The target was a bacterial carrier domain-containing protein.

Target sequence: MNKKKFLNEIEEIIEVDAETLSGDELLEDLEDWDSLAVMGFIAMVDRQFSMTLDAEKIGQCKSVNDLCGLLGDKVSK

Starting antibody Fv: VH: EVQLQESGAELVRPGTSVKMSCKAAGYTFTDKAIGWVKQRPGHGLEWIGDIDPKDGEINYNEKFKGKATLTADTSSSTAYMQLSSLTSEDSALYYCARQLSGYIDAFDYWGQGTLVTVSA VL: DIVMTQSPASLSASVGETVTITCRASENIIKYLTWYQQKQGKSPQLLVYNAKNLEEGVPSRFSGSGSGTQFSLKINSLQPEDFGSYYCQHDVDDPLTFGTGTKLEIK

This is the structural model for those sequences.
Amino acid sequence: MNKKKFLNEIEEIIEVDAETLSGDELLEDLEDWDSLAVMGFIAMVDRQFSMTLDAEKIGQCKSVNDLCGLLGDKVSK
Amino acid sequence: EVQLQESGAELVRPGTSVKMSCKAAGYTFTDKAIGWVKQRPGHGLEWIGDIDPKDGEINYNEKFKGKATLTADTSSSTAYMQLSSLTSEDSALYYCARQLSGYIDAFDYWGQGTLVTVSA
Amino acid sequence: DIVMTQSPASLSASVGETVTITCRASENIIKYLTWYQQKQGKSPQLLVYNAKNLEEGVPSRFSGSGSGTQFSLKINSLQPEDFGSYYCQHDVDDPLTFGTGTKLEIK
Repeated sequence: MNKKKFLNEIEEIIEVDAETLSGDELLEDLEDWDSLAVMGFIAMVDRQFSMTLDAEKIGQCKSVNDLCGLLGDKVSK
Repeated sequence: EVQLQESGAELVRPGTSVKMSCKAAGYTFTDKAIGWVKQRPGHGLEWIGDIDPKDGEINYNEKFKGKATLTADTSSSTAYMQLSSLTSEDSALYYCARQLSGYIDAFDYWGQGTLVTVSA
Repeated sequence: DIVMTQSPASLSASVGETVTITCRASENIIKYLTWYQQKQGKSPQLLVYNAKNLEEGVPSRFSGSGSGTQFSLKINSLQPEDFGSYYCQHDVDDPLTFGTGTKLEIK
């Protein structure tokens, strides 16, 4: 999946306008990145990549780019 | 009214290069990427690559790396594609097309196509 | 590369009929599928993007559906101007690839 599309999936989860995220944003600065958003992210990744992420690994991420990094080469640059 | 006007047909010899143009009108040229698509009769459509005029970012289909070179001139609102080392396999109709958005690579407006004929 | 396979390759239909064209992706492309119409001697025209979203100006008799690897374009009540070729395209990842095409002919 192209990174811009993956960022758009995250934008939909946190309900911000498309093309808002660049990846450099800190998760702590995103008001809508809460536990409900984390569950939505886990569900999205499972649905689209057939991967099971756990909330602890997601909680260790600091930036949106760190979220992309959890997917490895399944998110292209 | 959005329009993409491509340059005229080219009849060229093998081993040479050709450069075609795609002049954009009716929108802010730097707001949308321009893609290039090859069509041969009976071979369908092949994506060549795209260029974002805002920052000059280019994406190529691996099949066309070394064959195609994409450029853009923001002062003239024109995108260009150069094809090098032409062979008969490069004889085709070449479209430029505008990307719908920064995250959807659908093409909402297409040029009329530039016919390239490579003949010995 | 993701291979996009359309069926049928060609189709004959009469004005007023309803037809369905299908597109199969070799990998999961989620919702990132586009449909184009190309009339003979003309440039492609965007019909549907993101599987289901009708481009502005496209008649409501066109509709897209599907997700994952199976997608369809339905044309209700065919009009004379609907005859031509139809192509699907994915944009989930590079390279973008197009379907094999479906030629819709009047009979």

All structures and binding outcomes here were predicted by computer, and none was measured.

The first step made VH Y103→R and VL D93→N (numbering each chain sequentially). The tyrosine, in CDR-H3, had rested against target K4, N8, A18 and E19, and the CDR-L3 aspartate had hydrogen-bonded to target M1 and S76. The modelled interface improved, and this became the parent sequence. VH R103 added a salt bridge to target E11, a hydrogen bond to the L21 backbone and contact with L7, while VL N93 only grazed the target. The arginine's reach and charge were the likelier source of the gain.

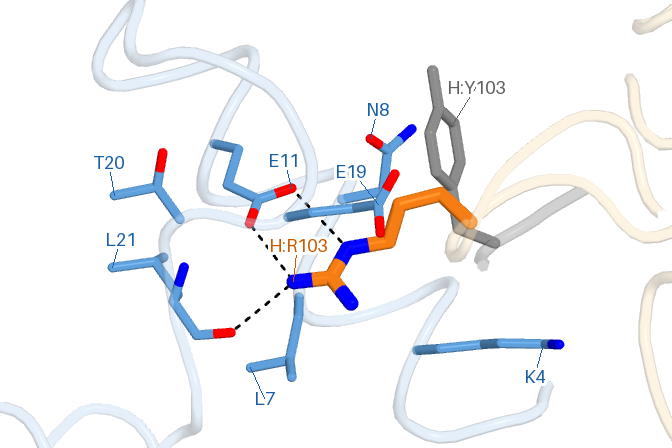
VH Y103→R near target L7, E11 and L21, with the old side chain gray, the new one orange and target residues blue. Throughout, dashed lines are the polar contacts of just the one model drawn; the description keeps to bonds found in a majority of the models.

Next came VH G102→Y and R103→W, replacing a glycine whose backbone bonded to target E19 and the arginine paired with target E11. Predicted binding fell sharply, and the antibody could not be placed reliably. Losing the arginine's charge and crowding the loop were both plausible causes.

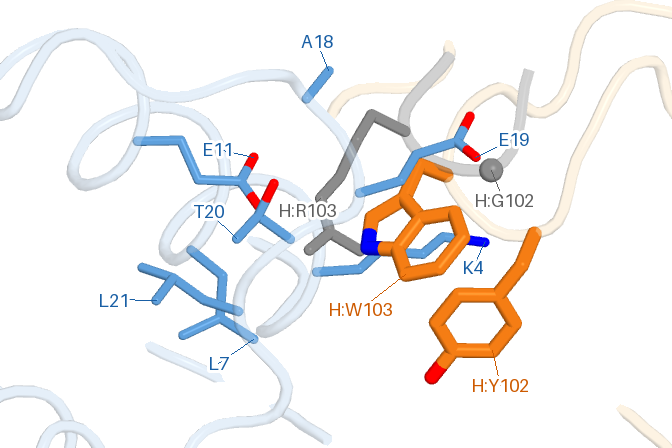
VH G102→Y and R103→W near target K4, E11 and E19.

VH G102→P and R103→Y changed the same partners of target E19 and E11. This was a much poorer predicted binder, with no dependable binding geometry. Proline restricts the backbone and tyrosine cannot supply a salt bridge, so either could have contributed.

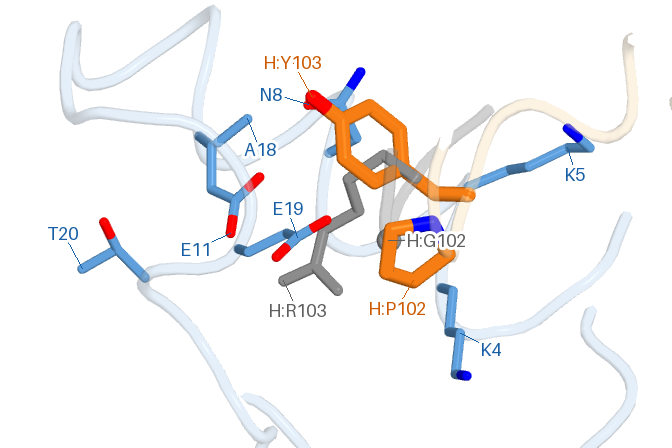
VH G102→P and R103→Y beside target N8, E11 and E19.

Step four combined VH G102→H and R103→Y with VL D94→H, where the aspartate had bonded to target N2 and paired with K77. The modelled interface deteriorated badly. The structure was too uncertain to interpret, though the removal of VH R103 was again a suspect.

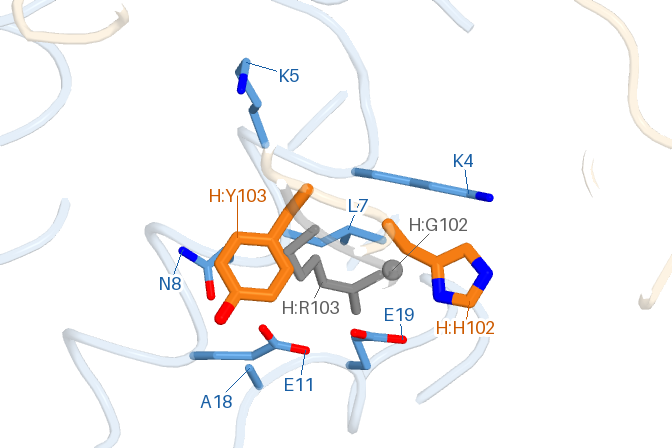
VH G102→H and R103→Y with target K4, E11 and E19.

Step five made VH S101→D with VL Y32→S and N93→L. VL Y32 had lain against target M1 and K5 and hydrogen-bonded to E9, whereas the other two made only glancing contact. The mutations were predicted to impair binding. VL L93 reached target M1, but the serine lost most of the ring's contacts and VH D101 sat near the like charge of target E19. Lost packing and repulsion probably outweighed the gain.

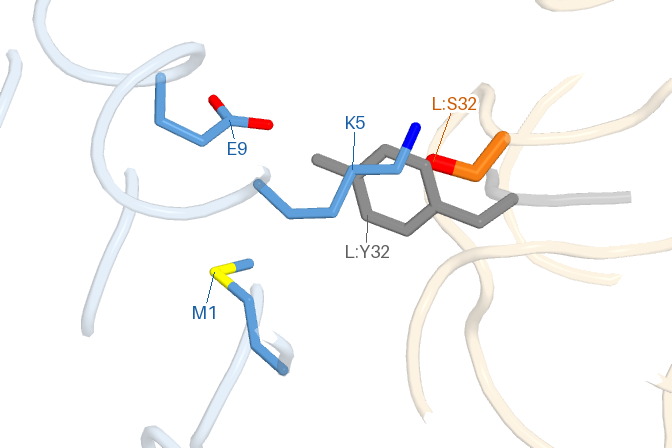
VL Y32→S beside target M1, K5 and E9.

Step six brought VH G102→K, VL I30→G and VL D94→Y. The old residues had contacted target E19, Q48, and N2 with K77, respectively. The modelled interface improved greatly, and all three joined the parent sequence. VH K102 kept the backbone bond and also lay against target E19, while VL Y94 covered target N2 and hydrogen-bonded to K4. VL G30 gave up packing, but nearby VL N28 gained a bond to the target R47 backbone, perhaps because glycine let CDR-L1 settle closer. No single mutation could be credited.

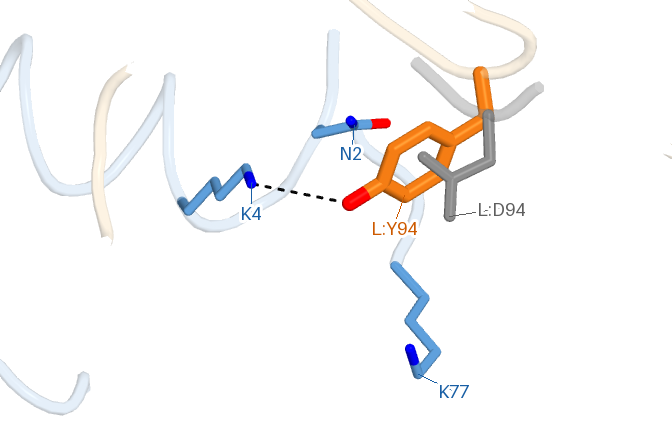
VL D94→Y among target N2, K4 and K77.

VH R103→K, VH D105→E and VL N93→T followed. The VH residues had formed salt bridges with target E11 and K4, respectively, and the asparagine had brushed target M1 and N2. The result was a far poorer predicted binder. Both bridges survived, and VH E105 and VL T93 added polar contacts, but lysine lost arginine's packing against target K4, L7 and N8. That suggested charge alone was not enough at VH 103.

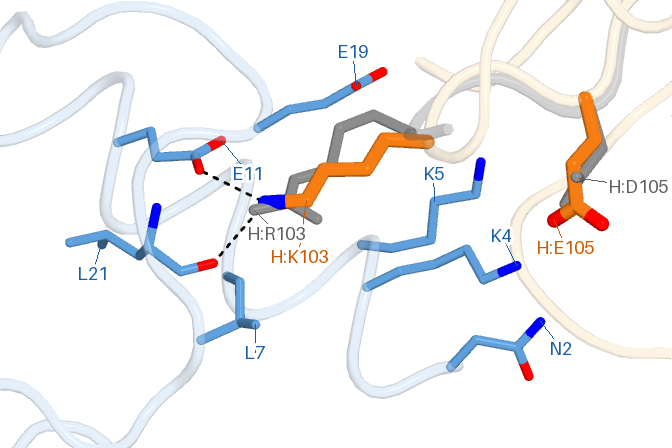
VH R103→K and D105→E near target K4, K5, L7 and E11.

Step eight tried VL D91→Y and Y94→L, replacing the salt-bridge partner of target K5 and the ring beside target N2 and K4. Predicted binding dropped steeply, and no trustworthy complex emerged. Removing both side chains' polar groups may have unseated CDR-L3.

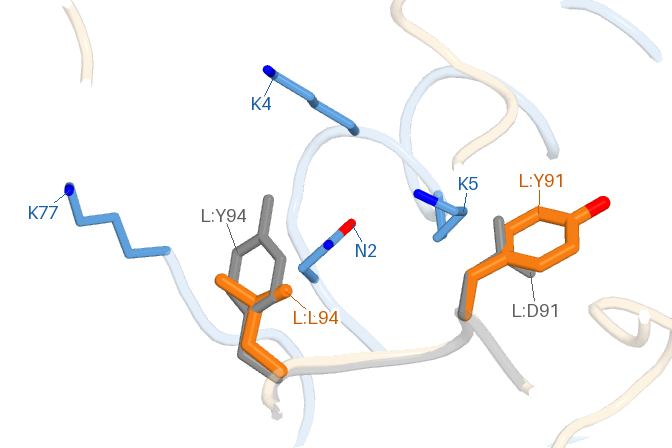
VL D91→Y and Y94→L near target N2, K4 and K5.

In step nine, VH I104→R replaced a residue that skimmed target K5, and VL D91→E lengthened the acid paired with that lysine. The modelled interface deteriorated. VL E91 kept the salt bridge and VH R104 formed one with target E12, so the contacts did not explain the loss.

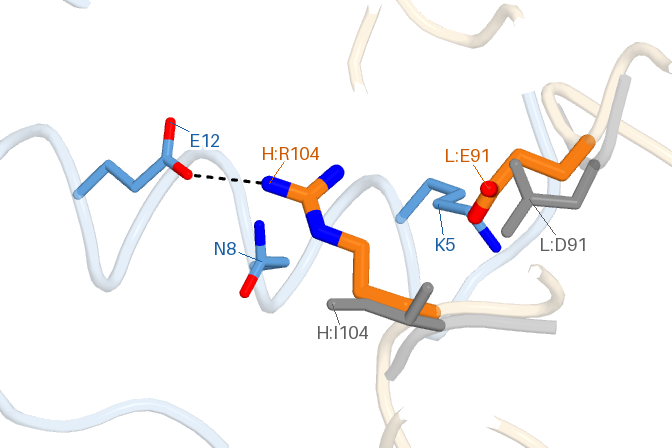
VL D91→E and VH I104→R with target K5, N8 and E12.

Step ten made VH L100→K and VL V92→M. The leucine had no consistent target contact, while the valine touched target M1 and bonded backbone to backbone with N2. The pair was predicted to improve binding and was carried forward. VL M92 kept those contacts and extended to target Q48, and VH D105 and VL D91 gained interactions with target K5, as did VL N28 with target Q48. Methionine's longer, flexible side chain plausibly fitted better, although VH K100, still without a regular partner, could have helped indirectly.

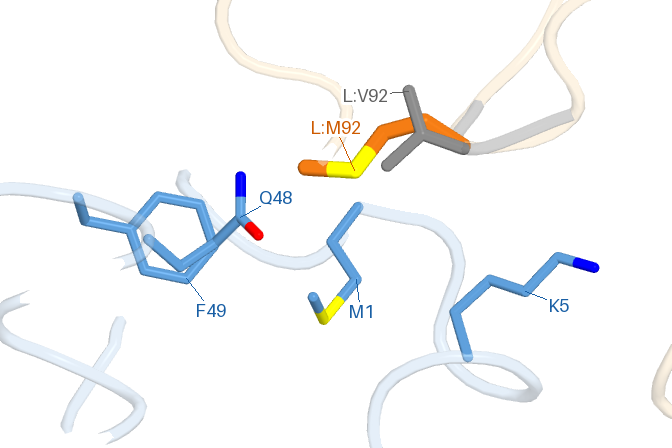
VL V92→M among target M1, K5, Q48 and F49.

Next were VL G30→K, at the edge of target Q48, and VL Y94→H, at the contact with target N2 and K4. The modelled interface deteriorated markedly. VL K30 paired with target E9 but approached the positive R47, and VL H94 lost the tyrosine's packing and hydrogen bond. VH K102 also let go of target E19, suggesting a wider shift in fit.

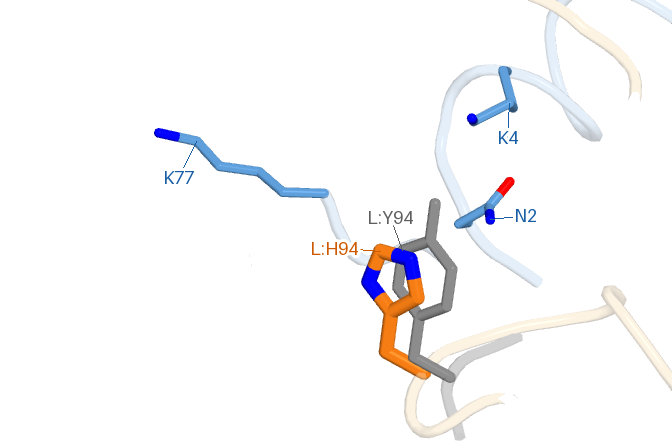
VL Y94→H near target N2, K4 and K77.

Step twelve paired VH I104→F with VL Y94→Q, changing a marginal neighbour of target K5 and the ring on target N2. This was a much poorer predicted binder. VH F104 met target N8, but VL Q94 held no lasting contact, which made the missing tyrosine the likelier cause.

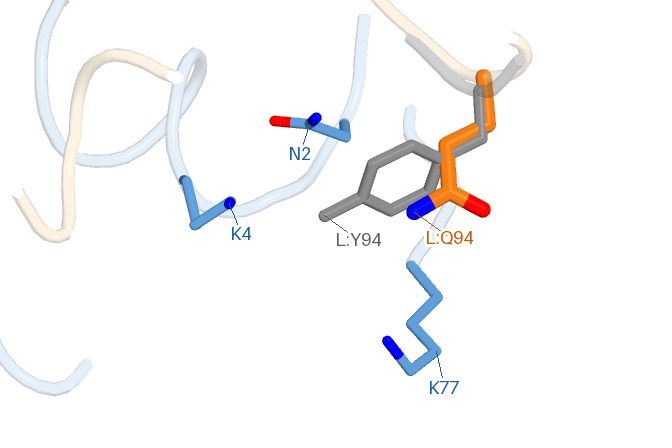
VL Y94→Q with target N2, K4 and K77.

Step thirteen made VH K102→Y, VH D105→Y and VL N93→S. The lysine had contacted target E19, the aspartate had bridged target K4 and K5, and the asparagine was peripheral. The set was predicted to impair binding. VH Y102 preserved the lysine's contacts, but VH Y105 traded the salt bridges for contacts with target N2 and K5, and VL Y94 lost its hold. The new ring at VH 105 may have competed with it for target N2.

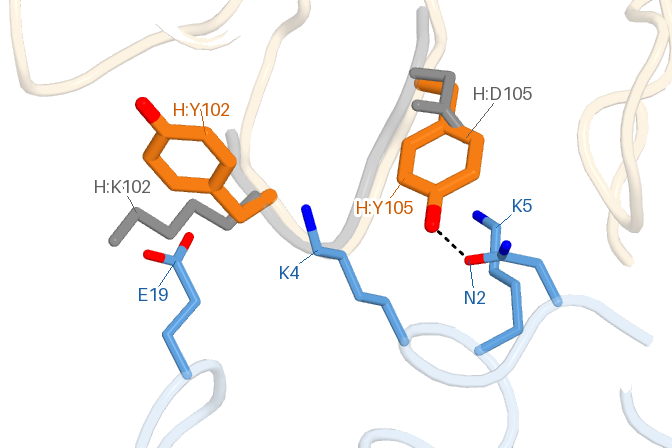
VH D105→Y and K102→Y near target N2, K4, K5 and E19.

Then came VH S101→Y, VL G30→T and VL K31→N. The first two positions had lightly touched target E19 and Q48, and the lysine had paired with target E12. Predicted binding worsened greatly. VL T30 bonded to target Q48, but VL N28 lost its own bond there, VH Y101 added nothing, and the salt bridge vanished. Disturbing CDR-L1's polar contacts probably cost more than threonine returned.

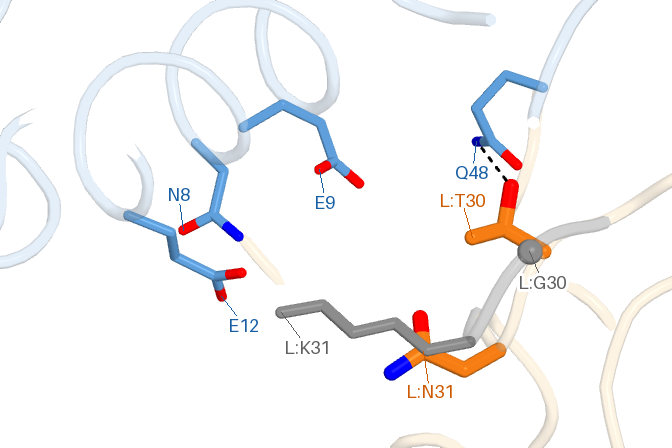
VL G30→T and K31→N near target E9, E12 and Q48.

Step fifteen, VL D91→N and Y94→F, removed the charge facing target K5 and the hydroxyl of the tyrosine bonded to target K4. The modelled interface deteriorated severely. VL F94 still covered target N2 but lost the bond to K4, and VL N91 kept only a backbone bond. Similar shapes apparently could not replace one or both polar groups.

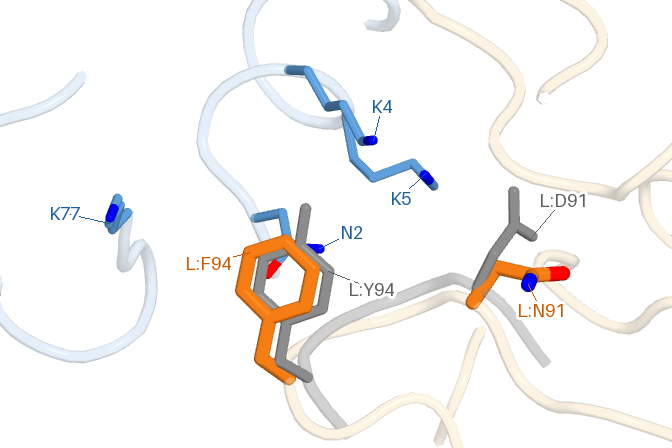
VL D91→N and Y94→F beside target N2, K4 and K5.

VL G30→P and N93→A changed residues in only faint contact with target Q48, and with target M1 and N2, respectively. The design was a far poorer predicted binder. VL A93 stayed marginal, while VL P30 pressed against target Q48 and VL N28 lost hydrogen bonds to target R47 and Q48. Proline may have forced an unsuitable loop shape.

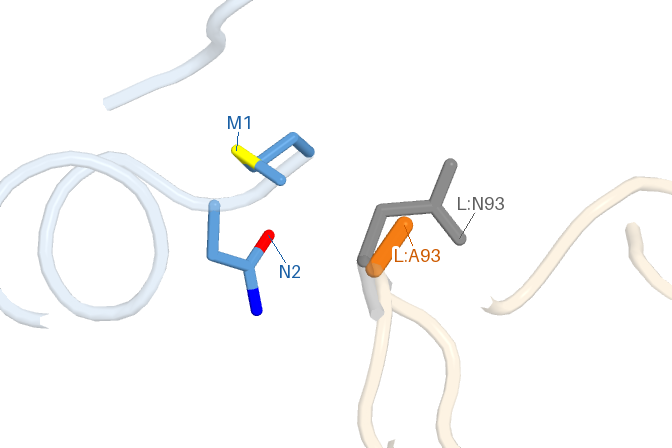
VL N93→A beside target M1 and N2.

Step seventeen made VH R103→Y and VL M92→E, replacing the partner of target E11 and the side chain against target M1 and Q48. The pair was predicted to impair binding heavily, leaving no reliable placement. Tyrosine had docked at VH 103 in the starting design, so putting a charge beside the nonpolar target M1 may have compounded the loss of arginine.

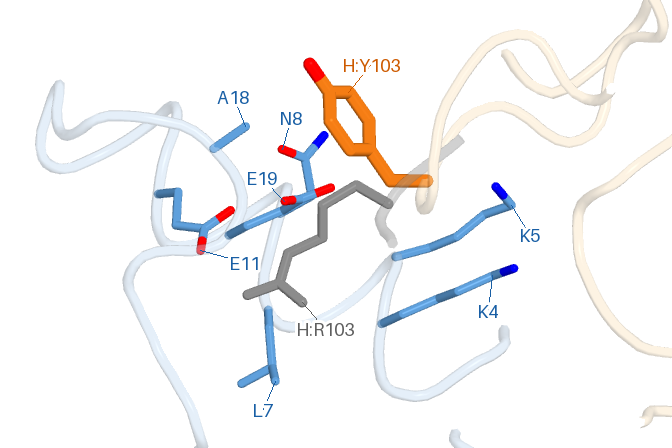
VH R103→Y near target K4, N8, E11 and E19.

Step eighteen combined VH R103→S, VL D91→G and VL Y94→H, whose old partners included target E11, K5 and N2, respectively. The modelled interface deteriorated drastically, and the antibody's position was uncertain. Stripping contacts from CDR-H3 and CDR-L3 together likely left too little to hold it.

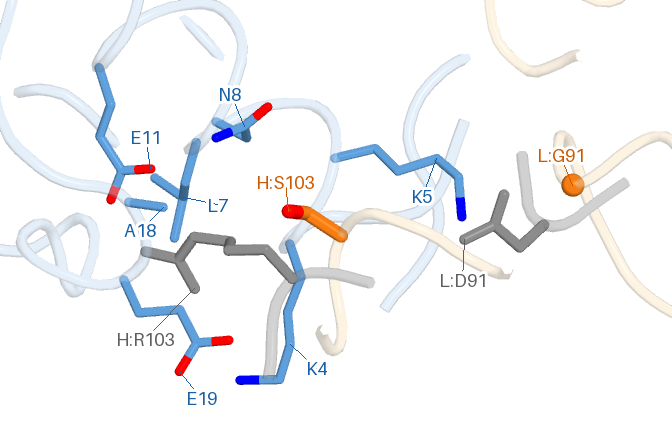
VH R103→S and VL D91→G near target K4, K5, E11 and E19.

The best design was the parent sequence from step ten, a far better predicted binder than the start, with a confidently modelled interface. It carried VH L100→K, G102→K and Y103→R, plus VL I30→G, V92→M, D93→N and D94→Y.

Final sequence: VH: EVQLQESGAELVRPGTSVKMSCKAAGYTFTDKAIGWVKQRPGHGLEWIGDIDPKDGEINYNEKFKGKATLTADTSSSTAYMQLSSLTSEDSALYYCARQKSKRIDAFDYWGQGTLVTVSA VL: DIVMTQSPASLSASVGETVTITCRASENIGKYLTWYQQKQGKSPQLLVYNAKNLEEGVPSRFSGSGSGTQFSLKINSLQPEDFGSYYCQHDMNYPLTFGTGTKLEIK

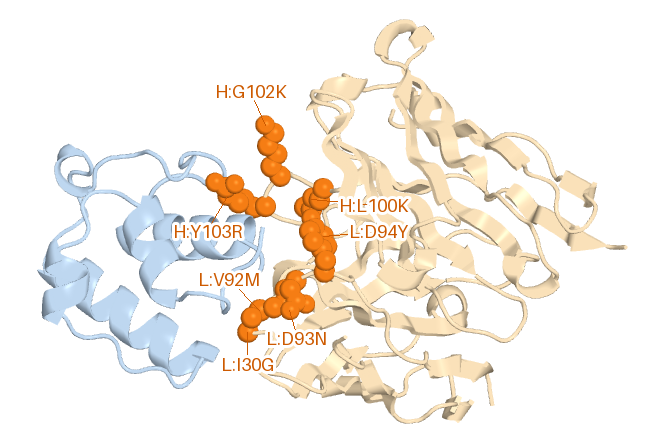
The whole final complex, with the target pale blue, the binder pale orange and side chains that differ from the start as orange spheres.

Because mutations always came in groups, the preferences at single positions remained inferences. The predictions favored arginine at VH 103, combining a salt bridge to target E11 with packing along K4, L7 and N8, and tyrosine at VL 94, offering a ring to target N2 and a hydrogen bond to K4. Around these, they favored matched charges: aspartates at VH 105 and VL 91 for target K4 and K5, and lysine at VL 31 for target E12. The best fit also had VH K102 along target E19, VL Y32 against target K5 and E9, a flexible nonpolar side chain at VL 92, and glycine at VL 30, with VL N28 reaching target R47 and Q48.

The predictions disfavored every combination that replaced VH R103 or VL Y94, even conservatively, as well as those with an acid at VH 101 or VL 92, or a larger residue in place of VL G30. Extra salt bridges or packing alone did not guarantee a better predicted binder.